Nanobody variants against a bacterial orphan protein

Target, an orphan protein from bacteria: MKLLHLQLFWYEKHHTLLEMEDLPVLTPTQEQELKEWVKCRRKILSYEAHQQPWVKVNVDGFSSTLHLKPNGTLVEQDLFSEKKLQGLWKVNDGFLFIKVISGEFIVEYQIVGNTQQNIHCGIEYINGRLSTYSKFIQTK

Starting nanobody (VHH): QLQLVESGGGLVQAGGSLRLSCTASGSTEYMGWFRQGPGKEREFVAVISRASGSTVYVDSVKGRFTISRDNAKNTLYLQMNSLKSEDTAVYYCAAFDVGSPISDYWGKGTRVTVSS

Computed backbone of the complex, before any changes:
């Protein structure tokens, strides 16, 4: 069982974002629901990750664009500021990991693919602390 | 259960204009347009947020397409100007929330055909 899958599943079912260490032991019914939820997930591959921009949208109505380059670098641009953030990305075990520098903070995105849609989901961390759930639109 | 109904598709000559509408039975923080061209996978066109009114467009439509929404009527619009043959596609309305991730809602689509 992947802890990132459980984190995302738990948020989508209960609207509560939990640190990995706080994730509950699932009931048999919840385990079956997780299995069905996982069937709708897919691996993200390195070659597809940089073929198009991504759009990140959050719970507060703020959006940014993510431009991933083949060399593992990226630029994130907040749509309300002209500020551009530099970062790095990689794919590991089919998850897309992004780190960007925002002033003195390191922001991380951990993204899981969706088999049915171009709208994927992920978790944001600030300096290693759980921050929020976001959706990530793969524009192509 | 949110329902989305698109309208406004049709046949138009290259260089022409068309306006798509999508009426929603309720409100979500994000609404957007996606499209699927012949023999292609579905791709993002534009998204608009309710709270900030911010918009994002795919590069190929910037300057030609304008997304807008009327929050009082739960209606989404796409004004398409300077249409090109590559804009030929089925256009899908999408509505979704991030804070309530249980469902993303999709319309049935409306067909736009741009003749050369």
């Amino acid at each position: 069982m992947k802890l990132l899958h459980l984190q995302l599943f738990w948020y989508e079912k209960h609207h509560t974002l939990l640190e990995m260490e706080d994730l509950p032991v699932l009931t048999p019914t919840q385990e079956q629901e997780l299995k069905e939820w996982v069937k709708c997930r897919r691996k993200i591959l390195s070659y597809e990750a940089h073929q198009q921009p991504w759009v990140k949208v959050n719970v507060d109505g703020f959006s940014s664009t993510l431009h991933l380059k083949p060399n593992g670098t990226l630029v994130e641009q907040d749509l309300f500021s002209e500020k551009k953030l530099q970062g790095l990305w990689k794919v590991n075990d089919g998850f897309l990991f992004i780190k960007v520098i925002s002033g003195e903070f390191i922001v991380e995105y951990q993204i899981v693919g969706n088999t049915q849609q171009n709208i994927h989901c992920g978790i944001e961390y600030i300096n290693g602390r759980l921050s929020t759930y976001s959706k990530f639109i793969q524009t192509k | 259960q949110l329902q989305l109904v698109e309208s406004g598709g049709g046949l138009v000559q290259a260089g022409g204009s068309l306006r798509l509408s999508c009426t929603a039975s309720g409100s979500t923080e994000y609404m957007g347009w996606f499209r699927q061209g012949p023999g292609k996978e579905r791709e993002f066109v534009a998204v608009i947020s309710r709270a900030s009114g911010s918009t994002v467009y795919v590069d190929s439509v910037k300057g030609r397409f304008t997304i807008s929404r009327d929050n009082a009527k739960n209606t989404l619009y796409l004004q398409m100007n300077s249409l090109k043959s590559e804009d030929t596609a089925v256009y899908y309305c999408a509505a979704f929330d991030v804070g309530s991730p249980i469902s993303d809602y999709w319309g049935k689509g409306t067909r736009v055909t741009v003749s050369s």

The site spans target strands carrying V55, V57, N58, G61, I119 and Y133 to I137, along with nearby loops and the helical residue Y11. In the starting design, binder Y30 lies against the stretch from target V57 to F62, and the framework residues F34 and F44 cover target I137 and its neighbours. The binder's CDR3 loop sits around target K135. Residues are numbered sequentially along each chain, not by an antibody scheme.

All structures and outcomes here are computed, and none has been measured in a lab. Each trial is compared with the parent sequence, meaning the best design up to that point.

1. G99->Y, in CDR3, gives a predicted loss. The glycine only grazes target Y11, H15 and V59, and with tyrosine the binder can no longer be placed reliably. A large ring may not fit where the loop approaches these residues. The starting design remains the parent sequence.

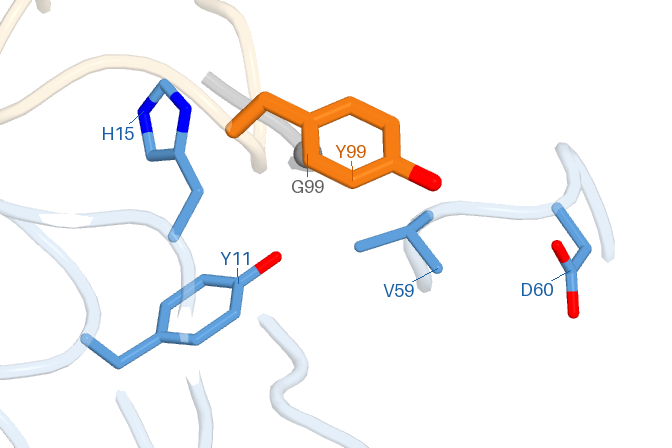
G99->Y near target Y11, H15, V59 and D60, with the old side chain in gray, the new one in orange and target residues in blue. Throughout, dashed lines are the polar contacts of just the one model drawn; the description keeps to bonds found in a majority of the models.

2. With D104->L, the modelled interface deteriorates sharply. This aspartate, near the end of CDR3, forms a salt bridge with target K135 and rests against Q117. The variant has no dependable pose, but leucine cannot pair with a lysine's charge, so the missing salt bridge is a likely cause. D104 stays.

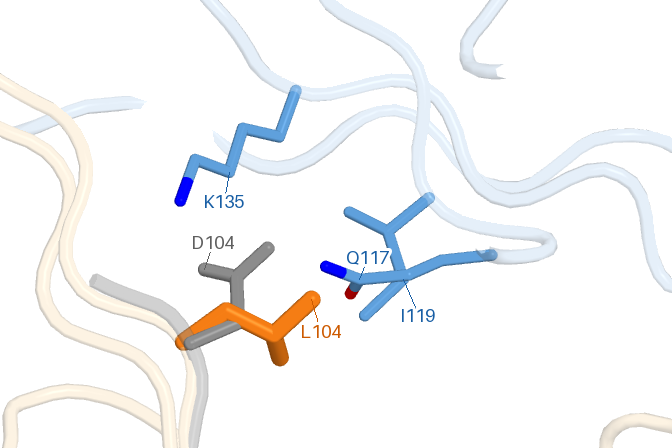
D104->L, overlaid on the parent's pose, with target Q117, I119 and K135.

3. Y30->K, in CDR1, is predicted to diminish binding greatly. The tyrosine lies against target V57 and G61 and hydrogen-bonds to the backbone of N58, G61 and F62. With lysine, the binder's position is uncertain. A flexible, charged chain is probably a poor substitute for a flat ring on this strand, and the substitution is dropped.

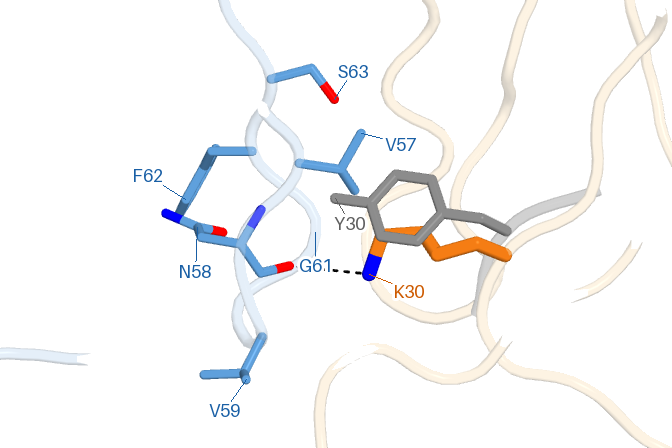
Y30->K beside target V57, N58, G61 and F62.

4. S49->T and S100->K together bring a large predicted loss. In the parent, S49 of CDR2 touches target G61, and S100 of CDR3 touches target H15. The variant yields no trustworthy structure. Threonine could crowd the strand, or lysine could sit badly beside the histidine, but the trial cannot separate these possibilities. Both serines are retained.

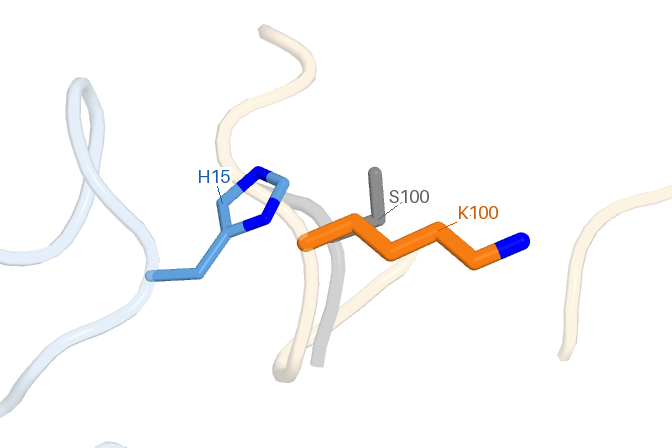
S100->K next to target H15.

5. For V56->Y, the predicted effect is strongly negative. Binder V56, just past the CDR2 loop, makes a hydrophobic contact with target V55 and L79. No clear binding arrangement emerges for the tyrosine variant, which suggests that this patch has room for a compact aliphatic group but not a long ring with a polar tip. The parent sequence is unchanged.

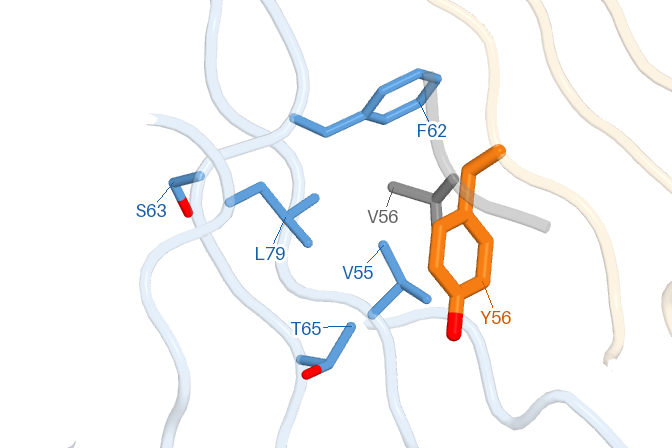
V56->Y among target V55, S63, T65 and L79.

6. D104->V makes predicted binding much weaker. Valine removes the carboxylate that pairs with target K135, and the complex again cannot be modelled with confidence. Hydrophobic residues of different sizes now fare alike here, which points to charge more than size. The aspartate is kept.

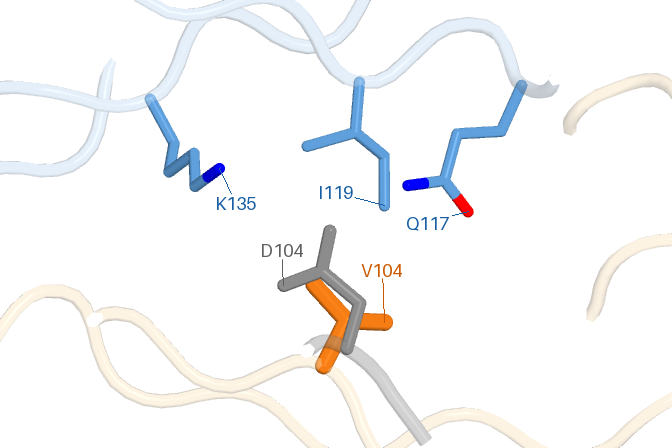
D104->V with target Q117, I119 and K135.

7. With S52->A and G99->A, the modelled interface improves. In CDR2, S52 hydrogen-bonds to the backbone of target G61 and touches F80, whereas A52 simply rests on G61. In CDR3, the glancing contacts of G99 give way to a backbone hydrogen bond from A99 to target Y11. Elsewhere, binder Y30 loses its bond to the target F62 backbone, and binder V98 loses contact with target S134. Alanine may steady CDR3 against the helix, although this trial alone cannot credit either substitution. Both enter the parent sequence.

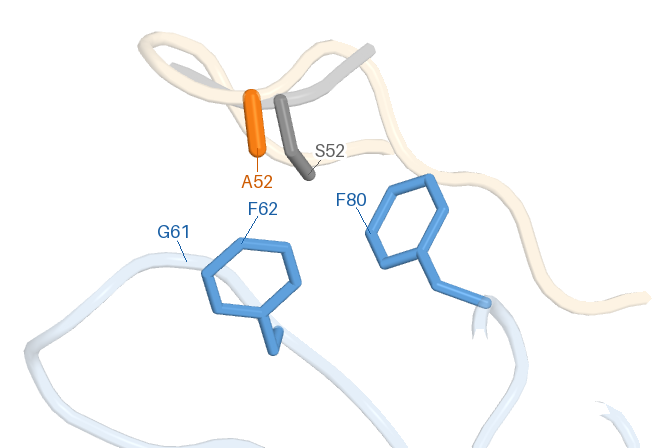
S52->A beside target G61, F62 and F80.

8. Combining V56->Y with V98->I produces a large predicted loss. In the parent, V56 contacts target V55 and L79, while V98 nestles among target V57, N58, V59, Y133 and K135 and bonds through its backbone to Y11. The variant has no reliable placement. Since V56->Y was very damaging by itself in trial 5, the result says little about isoleucine. Neither substitution is kept.

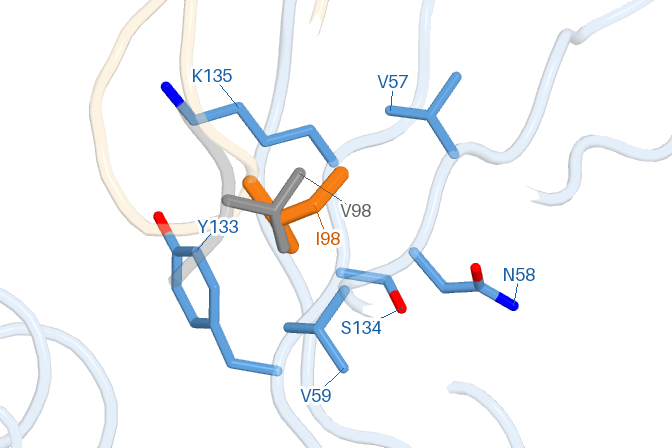
V98->I, overlaid on the parent's pose, among target V57, N58, V59, Y133 and K135.

9. V98->I paired with D104->V is predicted to diminish binding severely. The pair enlarges a closely surrounded side chain and removes the salt bridge to target K135, and the resulting pose is too uncertain to read. D104->V could account for the loss, as trial 6 shows, so the effect of V98->I alone remains unknown. The parent sequence stands.

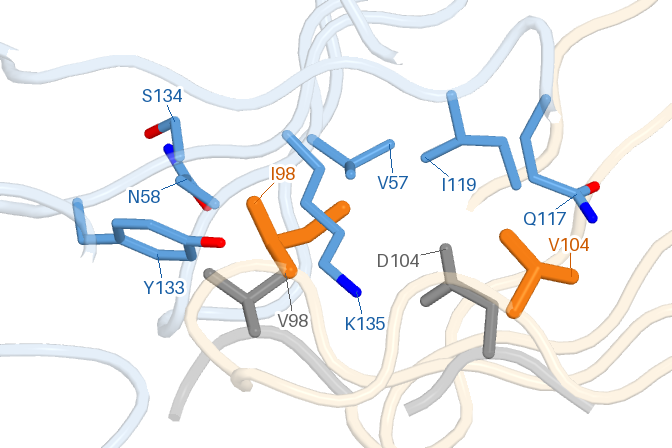
V98->I and D104->V, overlaid on the parent's pose, with target V57, Q117, I119, Y133 and K135.

10. S103->D, in CDR3, gives a large predicted gain. Neither serine nor aspartate keeps a steady contact with the target, so direct contacts do not explain it. Nearby, binder V98 gains contact with target S134, S100 with target H15, and D104 with target I119, while binder S49 loses a hydrogen bond to the target G61 backbone. The aspartate may favor a better-fitting loop shape, or add useful negative charge in the region of target K135. D103 is carried forward.

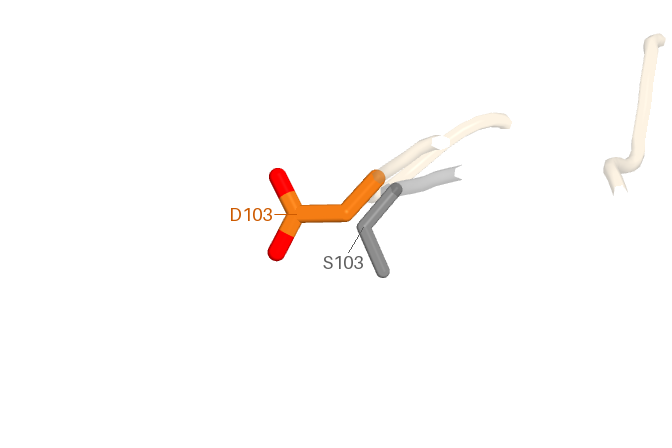
S103->D, with no target residue close enough to be drawn.

11. D104->L, now on the parent sequence containing D103, leaves predicted binding far weaker. Leucine keeps the contact with target I119 but loses the salt bridge to K135. Binder F34 also parts from target N118 and I119, and binder R42 loses its backbone bond to N118. New hydrogen bonds from binder Y30, S49 and S54 to the target's G61 to S63 stretch do not compensate. An acid at 103 apparently cannot stand in for the one at 104, which is retained.

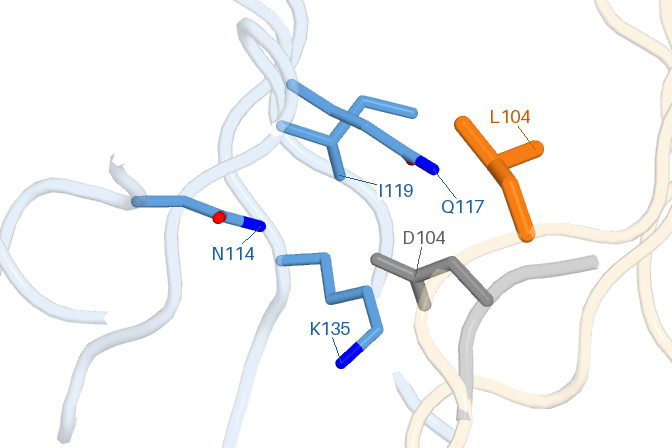
D104->L near target N114, Q117, I119 and K135.

12. The predicted effect of F96->I is strongly negative. At the base of CDR3, the phenylalanine spans target V57, I119 and K135, while isoleucine reaches only I119 and K135. Further along the loop, V98 loses contact with target S134 and K135, and A99 with target V59, though binder E29, Y30 and A52 gain contacts elsewhere. The ring probably both bridges the strands and supports the loop. F96 stays.

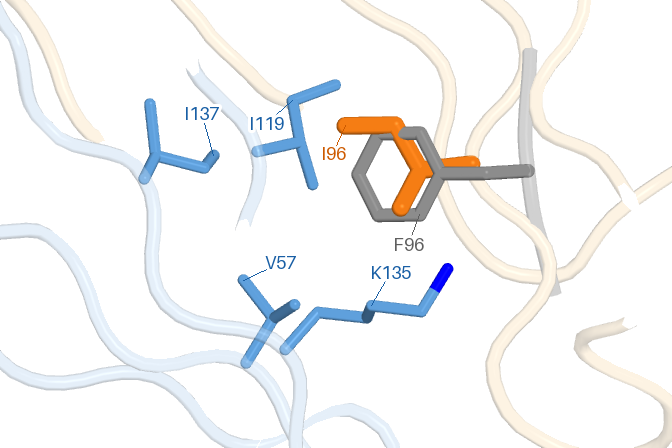
F96->I facing target V57, I119, K135 and I137.

13. Y30->H results in a predicted loss. Like the tyrosine in this parent, histidine lies on target V57 and hydrogen-bonds to the N58 backbone, but the backbone bond from binder D97 to target K135 disappears. The loss is milder than with lysine in trial 3, which suggests that a smaller polar ring does part of the tyrosine's job. Y30 is kept.

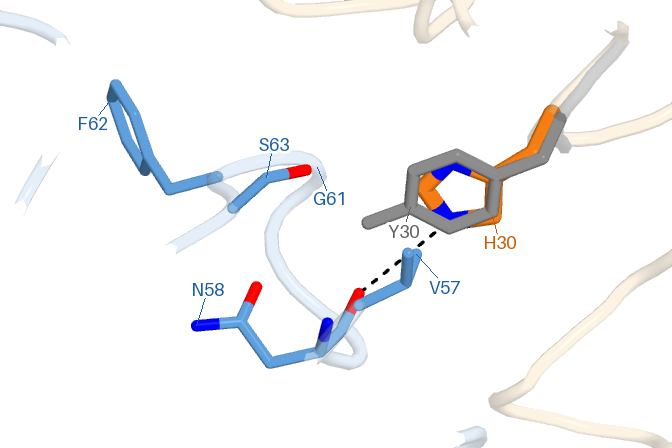
Y30->H beside target V57, N58, G61 and F62.

14. With F96->M, the modelled interface deteriorates greatly. Methionine holds on to target I119 but loses V57 and K135, and a regained bond from binder Y30 to the target F62 backbone does not offset this. Taken with trial 12, the result implies that the position needs the breadth of an aromatic ring as well as hydrophobicity. The substitution is discarded.

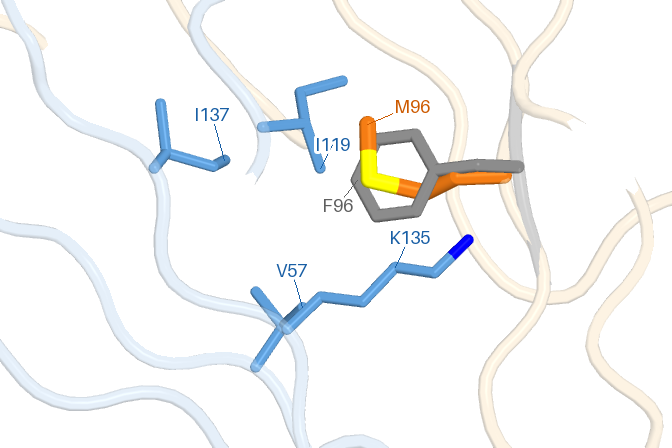
F96->M facing target V57, I119, K135 and I137.

15. A99->V is predicted to diminish binding. Valine preserves the alanine's backbone bond to target Y11 and its contact with V59. However, binder F96 loses contact with target K135, and binder S100 with target H15, so the branched side chain may nudge the loop out of place. The parent sequence keeps A99.

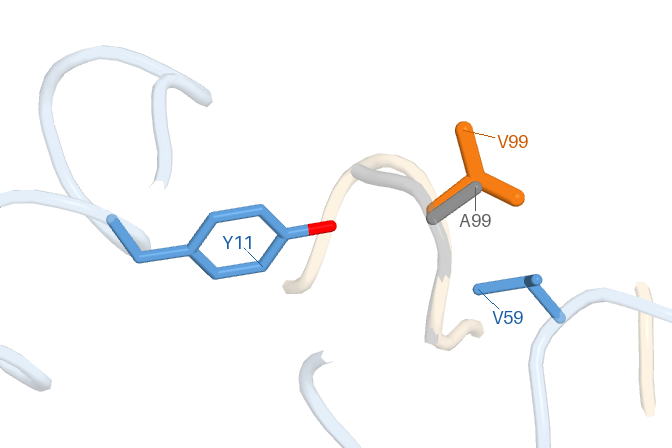
A99->V next to target Y11 and V59.

16. A99->G causes a large predicted loss. Glycine gives up the bond to target Y11 and the contact with V59, and merely brushes Y11 and H15. Binder V98 also loses its backbone bond to Y11, and binder P101 comes away from target Y11 and Y133. This reversal isolates position 99 and supports a role for its alanine in the gain of trial 7. Glycine seems too flexible here, and valine and tyrosine too bulky, so A99 remains.

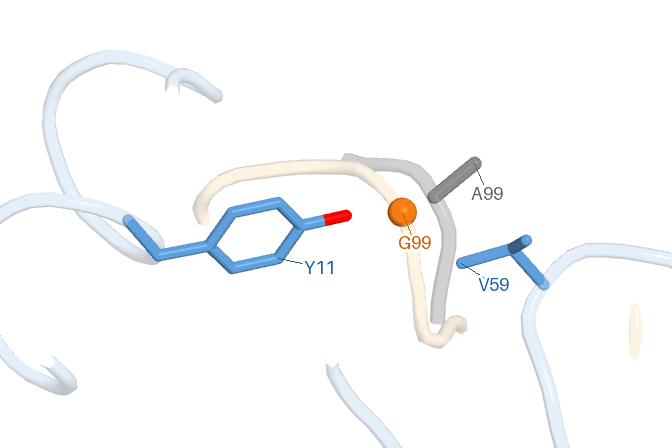
A99->G next to target Y11 and V59.

17. I102->G, in CDR3, is predicted to boost binding. The isoleucine has no lasting contact with the target, and the glycine only skims K135, so the contacts offer little explanation. Glycine may ease a turn in the loop, or it may help by removing a hydrophobic side chain with no partner on the target. G102 is carried forward.

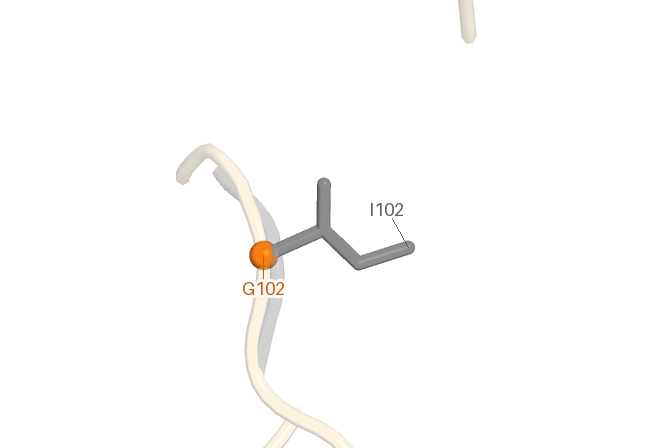
I102->G, with no target residue close enough to be drawn.

The best design overall comes from trial 17 and combines S52->A, G99->A, I102->G and S103->D. Its interface is modelled with confidence, and its predicted binding is far stronger than that of the starting nanobody.

Final sequence: QLQLVESGGGLVQAGGSLRLSCTASGSTEYMGWFRQGPGKEREFVAVISRAAGSTVYVDSVKGRFTISRDNAKNTLYLQMNSLKSEDTAVYYCAAFDVASPGDDYWGKGTRVTVSS

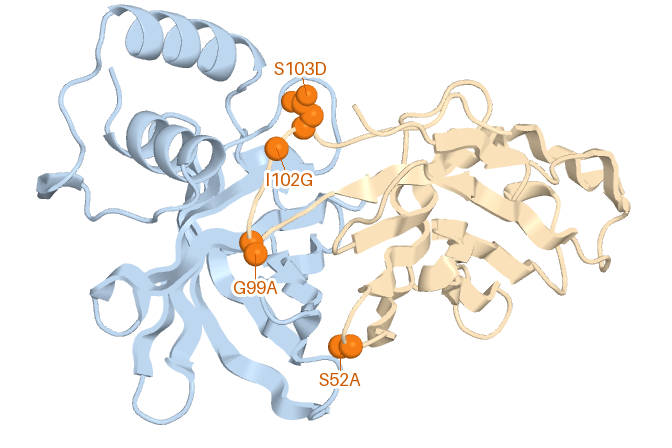
The whole final complex, with the target in pale blue, the binder in pale orange and the side chains that differ from the start as orange spheres.

Against this target, the predictions favor aromatic rings on the strands and an acid opposite target K135. Binder position 30 does best with tyrosine, which covers target V57 and G61 while bonding to the backbone there. Position 96 does best with phenylalanine across target V57, I119 and K135, and position 104 with aspartate for the salt bridge. A compact valine at 56 suits target V55 and L79. Binder F34, F44, V98 and W106 supply further hydrophobic contact in the model, though none is varied on its own.

Within CDR3, the predictions favor alanine at 99, where the backbone meets target Y11. They also favor glycine at 102 and aspartate at 103, which have little or no target contact and may act through loop shape. The changes they argue against are a hydrophobic residue at 104, a non-aromatic one at 96, lysine or histidine at 30, tyrosine at 56, and either glycine or a bulky side chain at 99. Threonine at 49 with lysine at 100 is also disfavored as a pair.